# A nanobody against Clostridial ribonuclease HII

Target, ribonuclease HII from Clostridia (possibly a single domain): MVKLNIVNMNQFLNIVNNSAGTVRLLYPDGRKEPLNHQYTLQRSLRLRHLEAKRSLRLTLEIPNPKDYMNIVLFSIGDC

Starting nanobody: DVQLQASGGGSVQAGGSLRLSCVASQNIRDFPLMGWYRQVPGSQRERVALIGPKGTRYAGSVEGRFTISRDNAKNSIYLQMNNLKPEDSAVYYCRAASEGSYWGQGTQVTVSS

In silico complex, binder last:
């Protein structure tokens, strides 16, 4: 699992939707939810991102190594 | 705050080798990503090699010649640079990334033909 600060939410979600494996959002209570193509969840993340002044901390499970590297590189501003 | 101390730079002739080291002041297991970047004056910093818990990634220009590694017990990452070329000349910076980024001060690598 990895904790990331998401600044560009739209681009982040696009990268997740194009990932080879399933990327999961982790909640503080231990629940995990798939994020890929989960458009209702993604819309709520966009709203939370705006409410957090466009900087939202997420905890993710990214099992696929290539997806992990792509998502982390994007998140640290290294596109 | 994480402090990074890079070392191991120097001058070598083309075809030579150098090994860079970067020591972190805190536990490196907590970083989703660490790596080496390089910069020639007047250009943007260029990604060279990355290491995370799930693998490594290299710039195409260095793949097969450079090897990144990490030693969690020493809170260090390394860059073994073999078959060095003049175009590898740059200041090399280590980076530790989490929710933000931490950079080392850089170490100069100079490769003469």
């Amino acid at each position: 699992m990895v904790k990331l600060n998401i600044v560009n939410m739209n681009q982040f979600l696009n990268i997740v939707n194009n990932s080879a494996g399933t990327v999961r959002l982790l909640y503080p209570d231990g629940r995990k939810e798939p994020l890929n193509h989960q458009y209702t969840l993604q819309r709520s993340l966009r709203l939370r991102h705006l409410e957090a002044k466009r900087s939202l901390r997420l905890t993710l499970e990214i099992p696929n190594p290539k997806d992990y590297m792509n998502i982390v590189l994007f998140s640290i501003g290294d596109c | 705050d994480v402090q990074l101390q890079a070392s191991g730079g120097g001058s070598v002739q083309a075809g030579g080798s150098l090994r860079l080291s970067c020591v972190a002041s805190q536990n490196i297991r907590d970083f989703p990503l660490m790596g080496w970047y390089r910069q020639v004056p007047g250009s943007q910093r260029e990604r060279v090699a990355l290491i995370g818990p799930k693998g490594t990634r290299y710039a195409g220009s260095v793949e097969g010649r450079f090897t990144i590694s990490r030693d969690n017990a020493k809170n260090s990452i390394y860059l073994q640079m073999n078959n060095l070329k003049p175009e590898d000349s740059a200041v090399y910076y280590c980076r530790a990334a989490s929710e933000g980024s931490y950079w080392g001060q850089g170490t100069q690598v100079t490769v003469s033909s």

The site comprised a helical face of the target (P65, Y68, M69, V72, L73, S75 and I76), the terminal loop G77–C79, and the strand residues V2, K3 and R57. Numbering is sequential along each chain rather than by an antibody scheme, and every edit is in the binder.

All structures and binding changes described here were computed, not measured. Each mutant was built on the current lead, initially the starting nanobody, and compared with it.

## The helical face and the terminal loop

Predicted binding after P32R in CDR1 and R57Q in CDR2 remained comparable. Like the proline, R32 touched the target's V2 and V72 and hydrogen-bonded through its backbone to Y68, but it also reached L4 and the backbone of K3. Q57 gave up the arginine's packing against M69 and L73 and its hydrogen bond to N70. Gains and losses may have cancelled, and neither edit was kept.

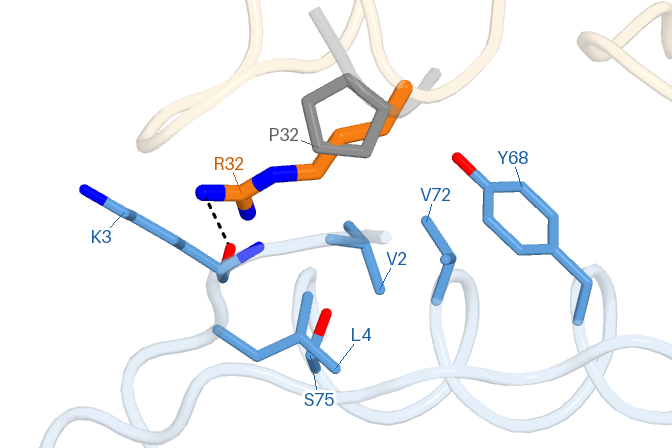
P32R near the target's V2, K3, L4, Y68 and V72, with the old side chain gray, the new one orange and target residues blue. Throughout, dashed lines are the polar contacts of just the one model drawn; the text follows the consensus of the predictions, so the two can differ.

With L33G in CDR1 and R95I in CDR3, predicted affinity fell. L33 had rested against the target's M69, V72 and L73, while R95 had held I76 and formed a salt bridge with D78. The mutant could not be placed reliably on the target. Removing a hydrophobic anchor and a charge pair together was a plausible cause, though their shares could not be separated.

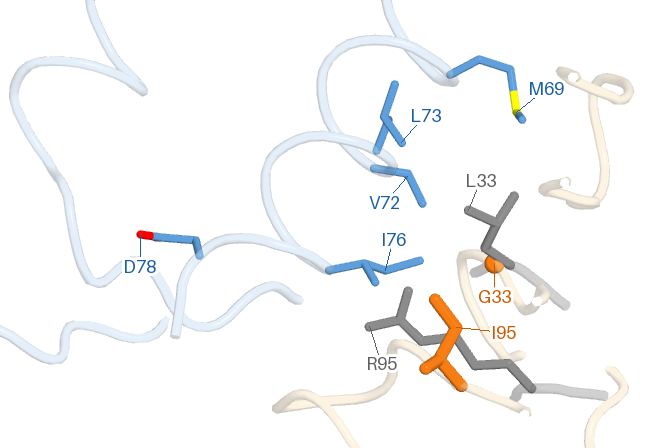
L33G and R95I beside the target's M69, V72, L73, I76 and D78.

The CDR2 pair L50N and G55A was predicted to benefit binding. N50 kept the leucine's contact with the target's L73. Where glycine had only grazed M69, the alanine methyl settled against both P65 and M69, a natural match for that nonpolar surface. The binder's L33 also reached I76, although R47 and K54 lost hydrogen bonds to the target's backbone. Neither edit could be credited alone, and both entered the current lead.

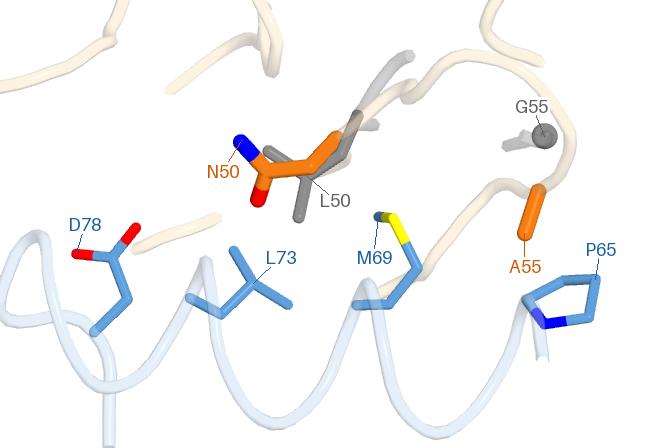
L50N and G55A with the target's P65, M69, L73 and D78.

For R95V with A97W, both in CDR3, the computed verdict was much worse binding. V95 made no lasting contact, forfeiting the arginine's hold on the target's I76 and D78, and the binder's framework Y37 lost D78 too. W97 touched only I76, as alanine had. Losing the polar contacts probably hurt, and the bulky indole may have added crowding.

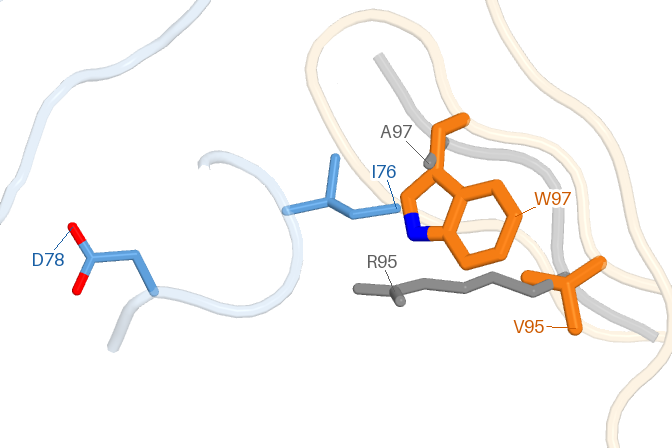
R95V and A97W near the target's I76 and D78.

As far as predicted binding went, A97P alone in CDR3 was highly detrimental. Alanine had sat against the target's I76, whereas the proline mutant gave no trustworthy complex. Proline restricts the backbone and lacks an amide hydrogen, so it may have distorted the base of the loop.

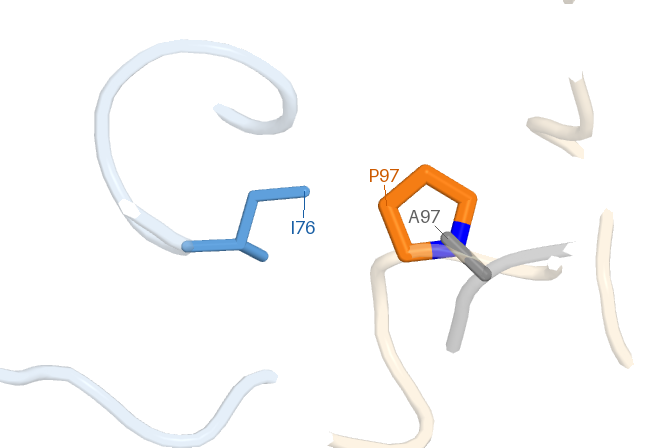
A97P next to the target's I76.

## CDR2 beside the target's P65, Y68 and M69

Modelled binding after P53G and R57S in CDR2 improved. G53 largely relinquished the proline's contact with the target's Y68, and S57 kept M69 but let go of N70 and L73. Elsewhere, the binder's P32 gained I76, while R95 traded its I76 contacts and D78 salt bridge for a hydrogen bond to the G77 backbone and packing against D78. These contacts did not readily explain the gain, though smaller residues may have let the loop settle. Both edits joined the current lead.

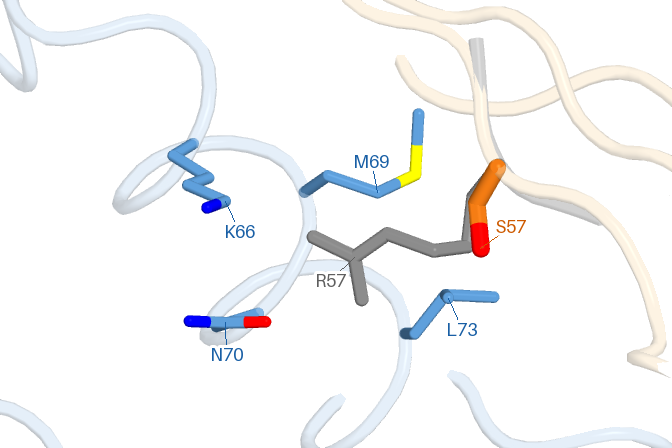
R57S among the target's K66, M69, N70 and L73.

With A55V in CDR2 and E99D in CDR3, expected affinity fell sharply. V55 met the target's P65 and M69 just as alanine had. The shorter D99 preserved the salt bridge to the target's R57 but lost the glutamate's packing against that residue and N5. Either the branched valine or the reduced reach could have been responsible.

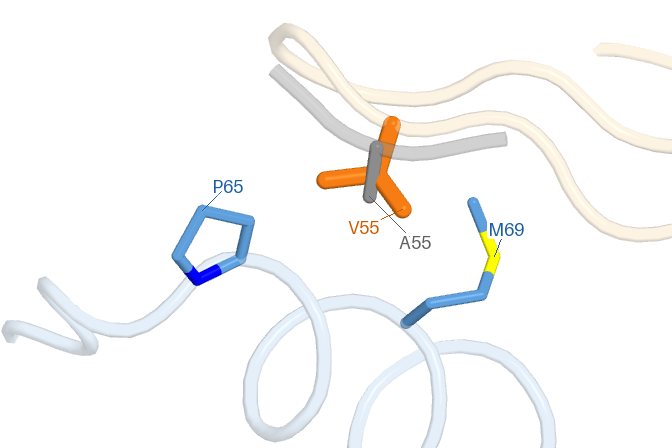
A55V facing the target's P65 and M69.

Applied alone, A55L in CDR2 was predicted to be very damaging. Leucine retained the target's P65 and M69 and added K66, but the binder's P32 lost its bond to Y68, L33 lost M69, and the hydrogen bonds to the terminal loop rearranged. The larger side chain seemed to lever the binder out of position.

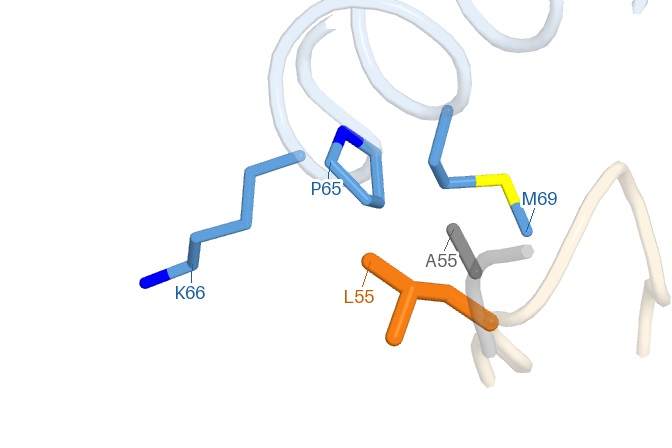
A55L with the target's P65, K66 and M69.

The predicted verdict on G52V with G53D, in CDR2, was a large loss of binding. Both glycines had only brushed the target's helix. V52 now pressed against Y68, M69 and V72, while D53 found no stable partner. The binder's P32 lost Y68 and I76, and L33 lost M69, suggesting that the added bulk displaced CDR1.

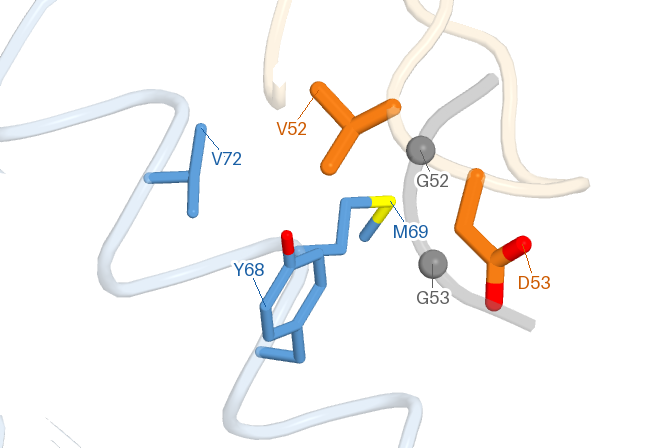
G52V and G53D near the target's Y68, M69 and V72.

## Around the target's I76 and back along the helix

For modelled binding, S101R in CDR3 was beneficial. Serine had scarcely reached the target's C79, whereas arginine lay against I76, which suited the long aliphatic part of its side chain. The binder's Y37 switched its hydrogen bond from D78 to the G77 backbone, and R95 gained bonds to the backbones of I76 and D78, although P32 lost I76. A better grip on the end of the helix was a likely explanation, and this mutant became the current lead.

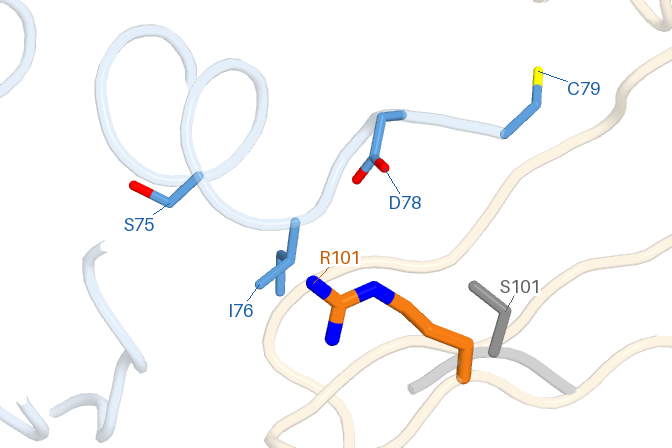
S101R beside the target's S75, I76, D78 and C79.

Predicted binding after G52K in CDR2 deteriorated severely. Glycine had lightly contacted the target's Y68 and M69, and with lysine no dependable binding arrangement emerged. Taken with the valine mutant, this suggested little room for a side chain, or a backbone shape that needed glycine.

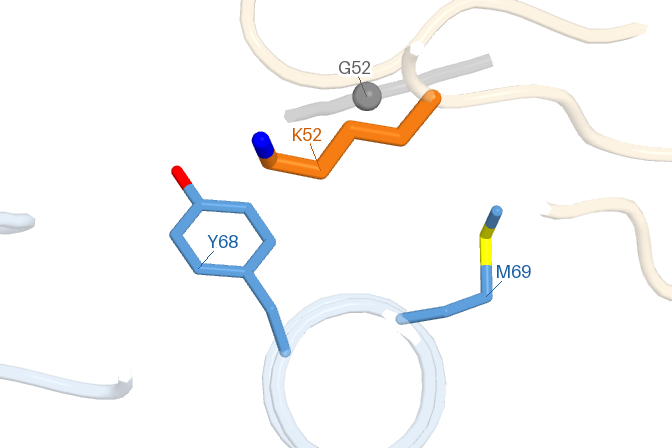
G52K by the target's Y68 and M69.

With L33D in CDR1 and E99Y in CDR3, computed affinity dropped steeply. L33 had spanned the target's M69, V72, L73 and I76, and E99 had paired with the target's R57. The mutant's position was too uncertain to assign new contacts. A carboxylate on a hydrophobic patch and the removal of a salt bridge could each have been costly.

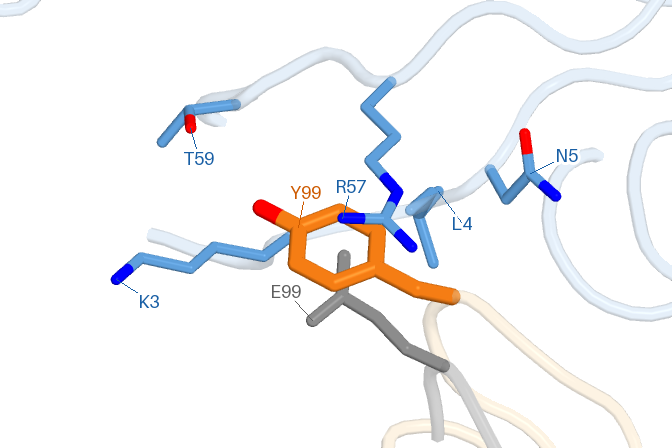
E99Y near the target's K3, L4, N5, R57 and T59.

A55N in CDR2 was predicted to be strongly detrimental. Asparagine touched the same target residues as alanine, P65 and M69, so the contacts alone did not account for it. With valine and leucine also faring badly, size looked like a likelier limit than polarity.

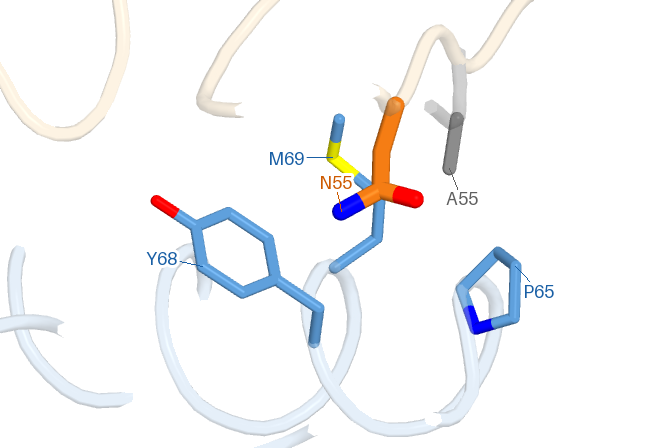
A55N against the target's P65, Y68 and M69.

## The center and rim of the interface

The modelled verdict for L33V in CDR1 with T56L in CDR2 was far weaker binding. V33 kept the target's M69 and V72 but fell short of L73 and I76, while L56, like threonine, only skimmed M69. Contacts with the terminal loop also shifted. Valine's shorter reach was a plausible cause, but it was not tested alone.

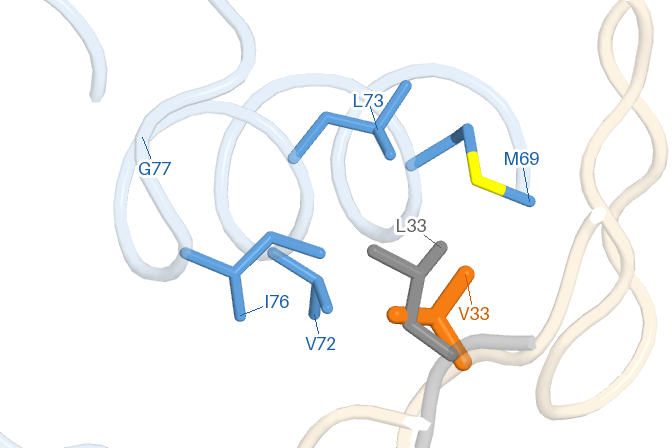
L33V facing the target's M69, V72, L73, I76 and G77.

In terms of expected binding, S98I in CDR3 was very harmful. Serine had been marginally in touch with the target's I76, and isoleucine held no consistent contact. The binder's Y37 and R95 lost their bonds to the G77 and D78 backbones, and K54 lost P65. The branched residue may have acted indirectly, by reshaping CDR3.

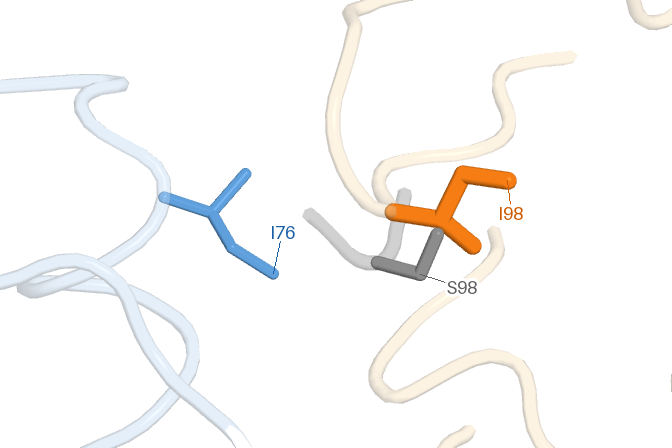
S98I near the target's I76.

Computed binding after N50R in CDR2 and R101K in CDR3 deteriorated. R50 kept the target's L73 and added a hydrogen bond to the C79 backbone, while K101 exchanged arginine's packing against I76 for a bond to its backbone. Meanwhile the binder's L33 lost V72, R47 lost L73 and Y37 lost G77. The new contacts apparently did not repay that disruption.

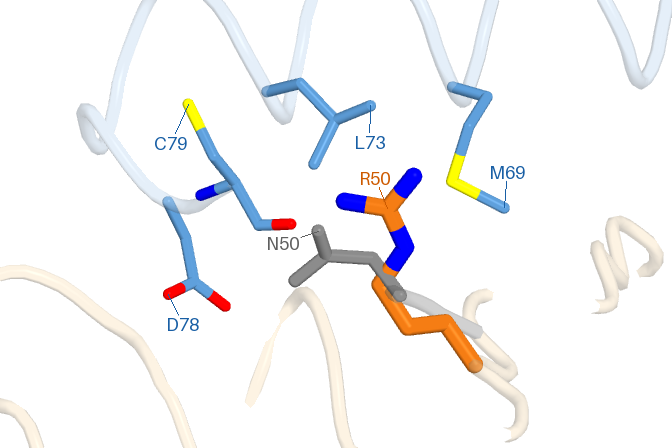
N50R with the target's M69, L73, D78 and C79.

With K54G in CDR2, predicted affinity stayed about where it was. Lysine had leaned on the target's P65, which glycine hardly reached, so that contact seemed to contribute little. The edit was not adopted.

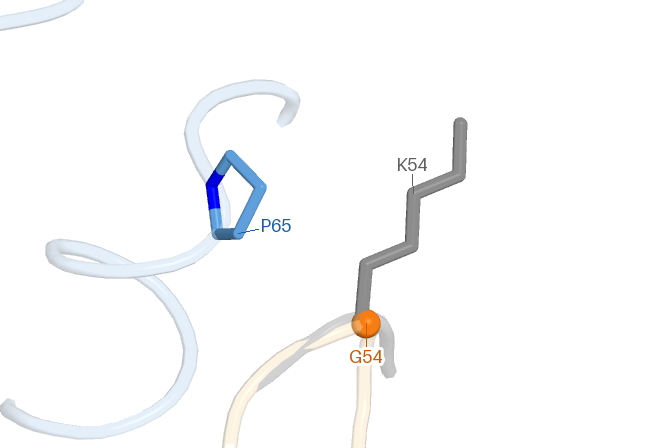
K54G beside the target's P65.

## What the target wants from a binder

The best design overall carried L50N, P53G, G55A, R57S and S101R. It was predicted to bind far better than the start, with a confidently modelled interface.

Final nanobody: DVQLQASGGGSVQAGGSLRLSCVASQNIRDFPLMGWYRQVPGSQRERVANIGGKATSYAGSVEGRFTISRDNAKNSIYLQMNNLKPEDSAVYYCRAASEGRYWGQGTQVTVSS

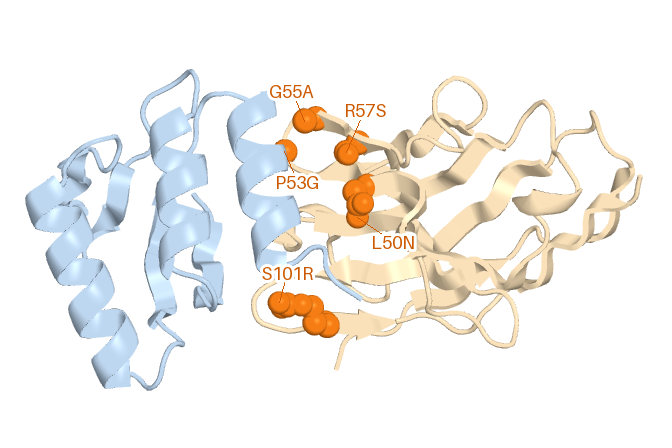
The whole final complex, with the target pale blue, the binder pale orange and the side chains that differ from the start as orange spheres.

The predictions favored a hydrophobic center, with the binder's L33 spanning the target's M69, V72, L73 and I76, and A97 and R101 also covering I76. At the terminal loop they favored hydrogen-bond donors, with the binder's R95 bonding to the I76 and D78 backbones and Y37 to that of G77. The binder's E99 supplied an acidic partner for the target's R57. Support for L33, R95 and E99 came only from paired edits.

In the binder's CDR2, the predictions favored small residues: glycine at 52, alanine at 55, and G53 together with S57, alongside N50 against the target's L73. The side chain of K54 appeared dispensable. They argued against adding a side chain at 52, exceeding alanine at 55, placing proline at 97 or isoleucine at 98, and gaining a local contact at the expense of the surrounding fit.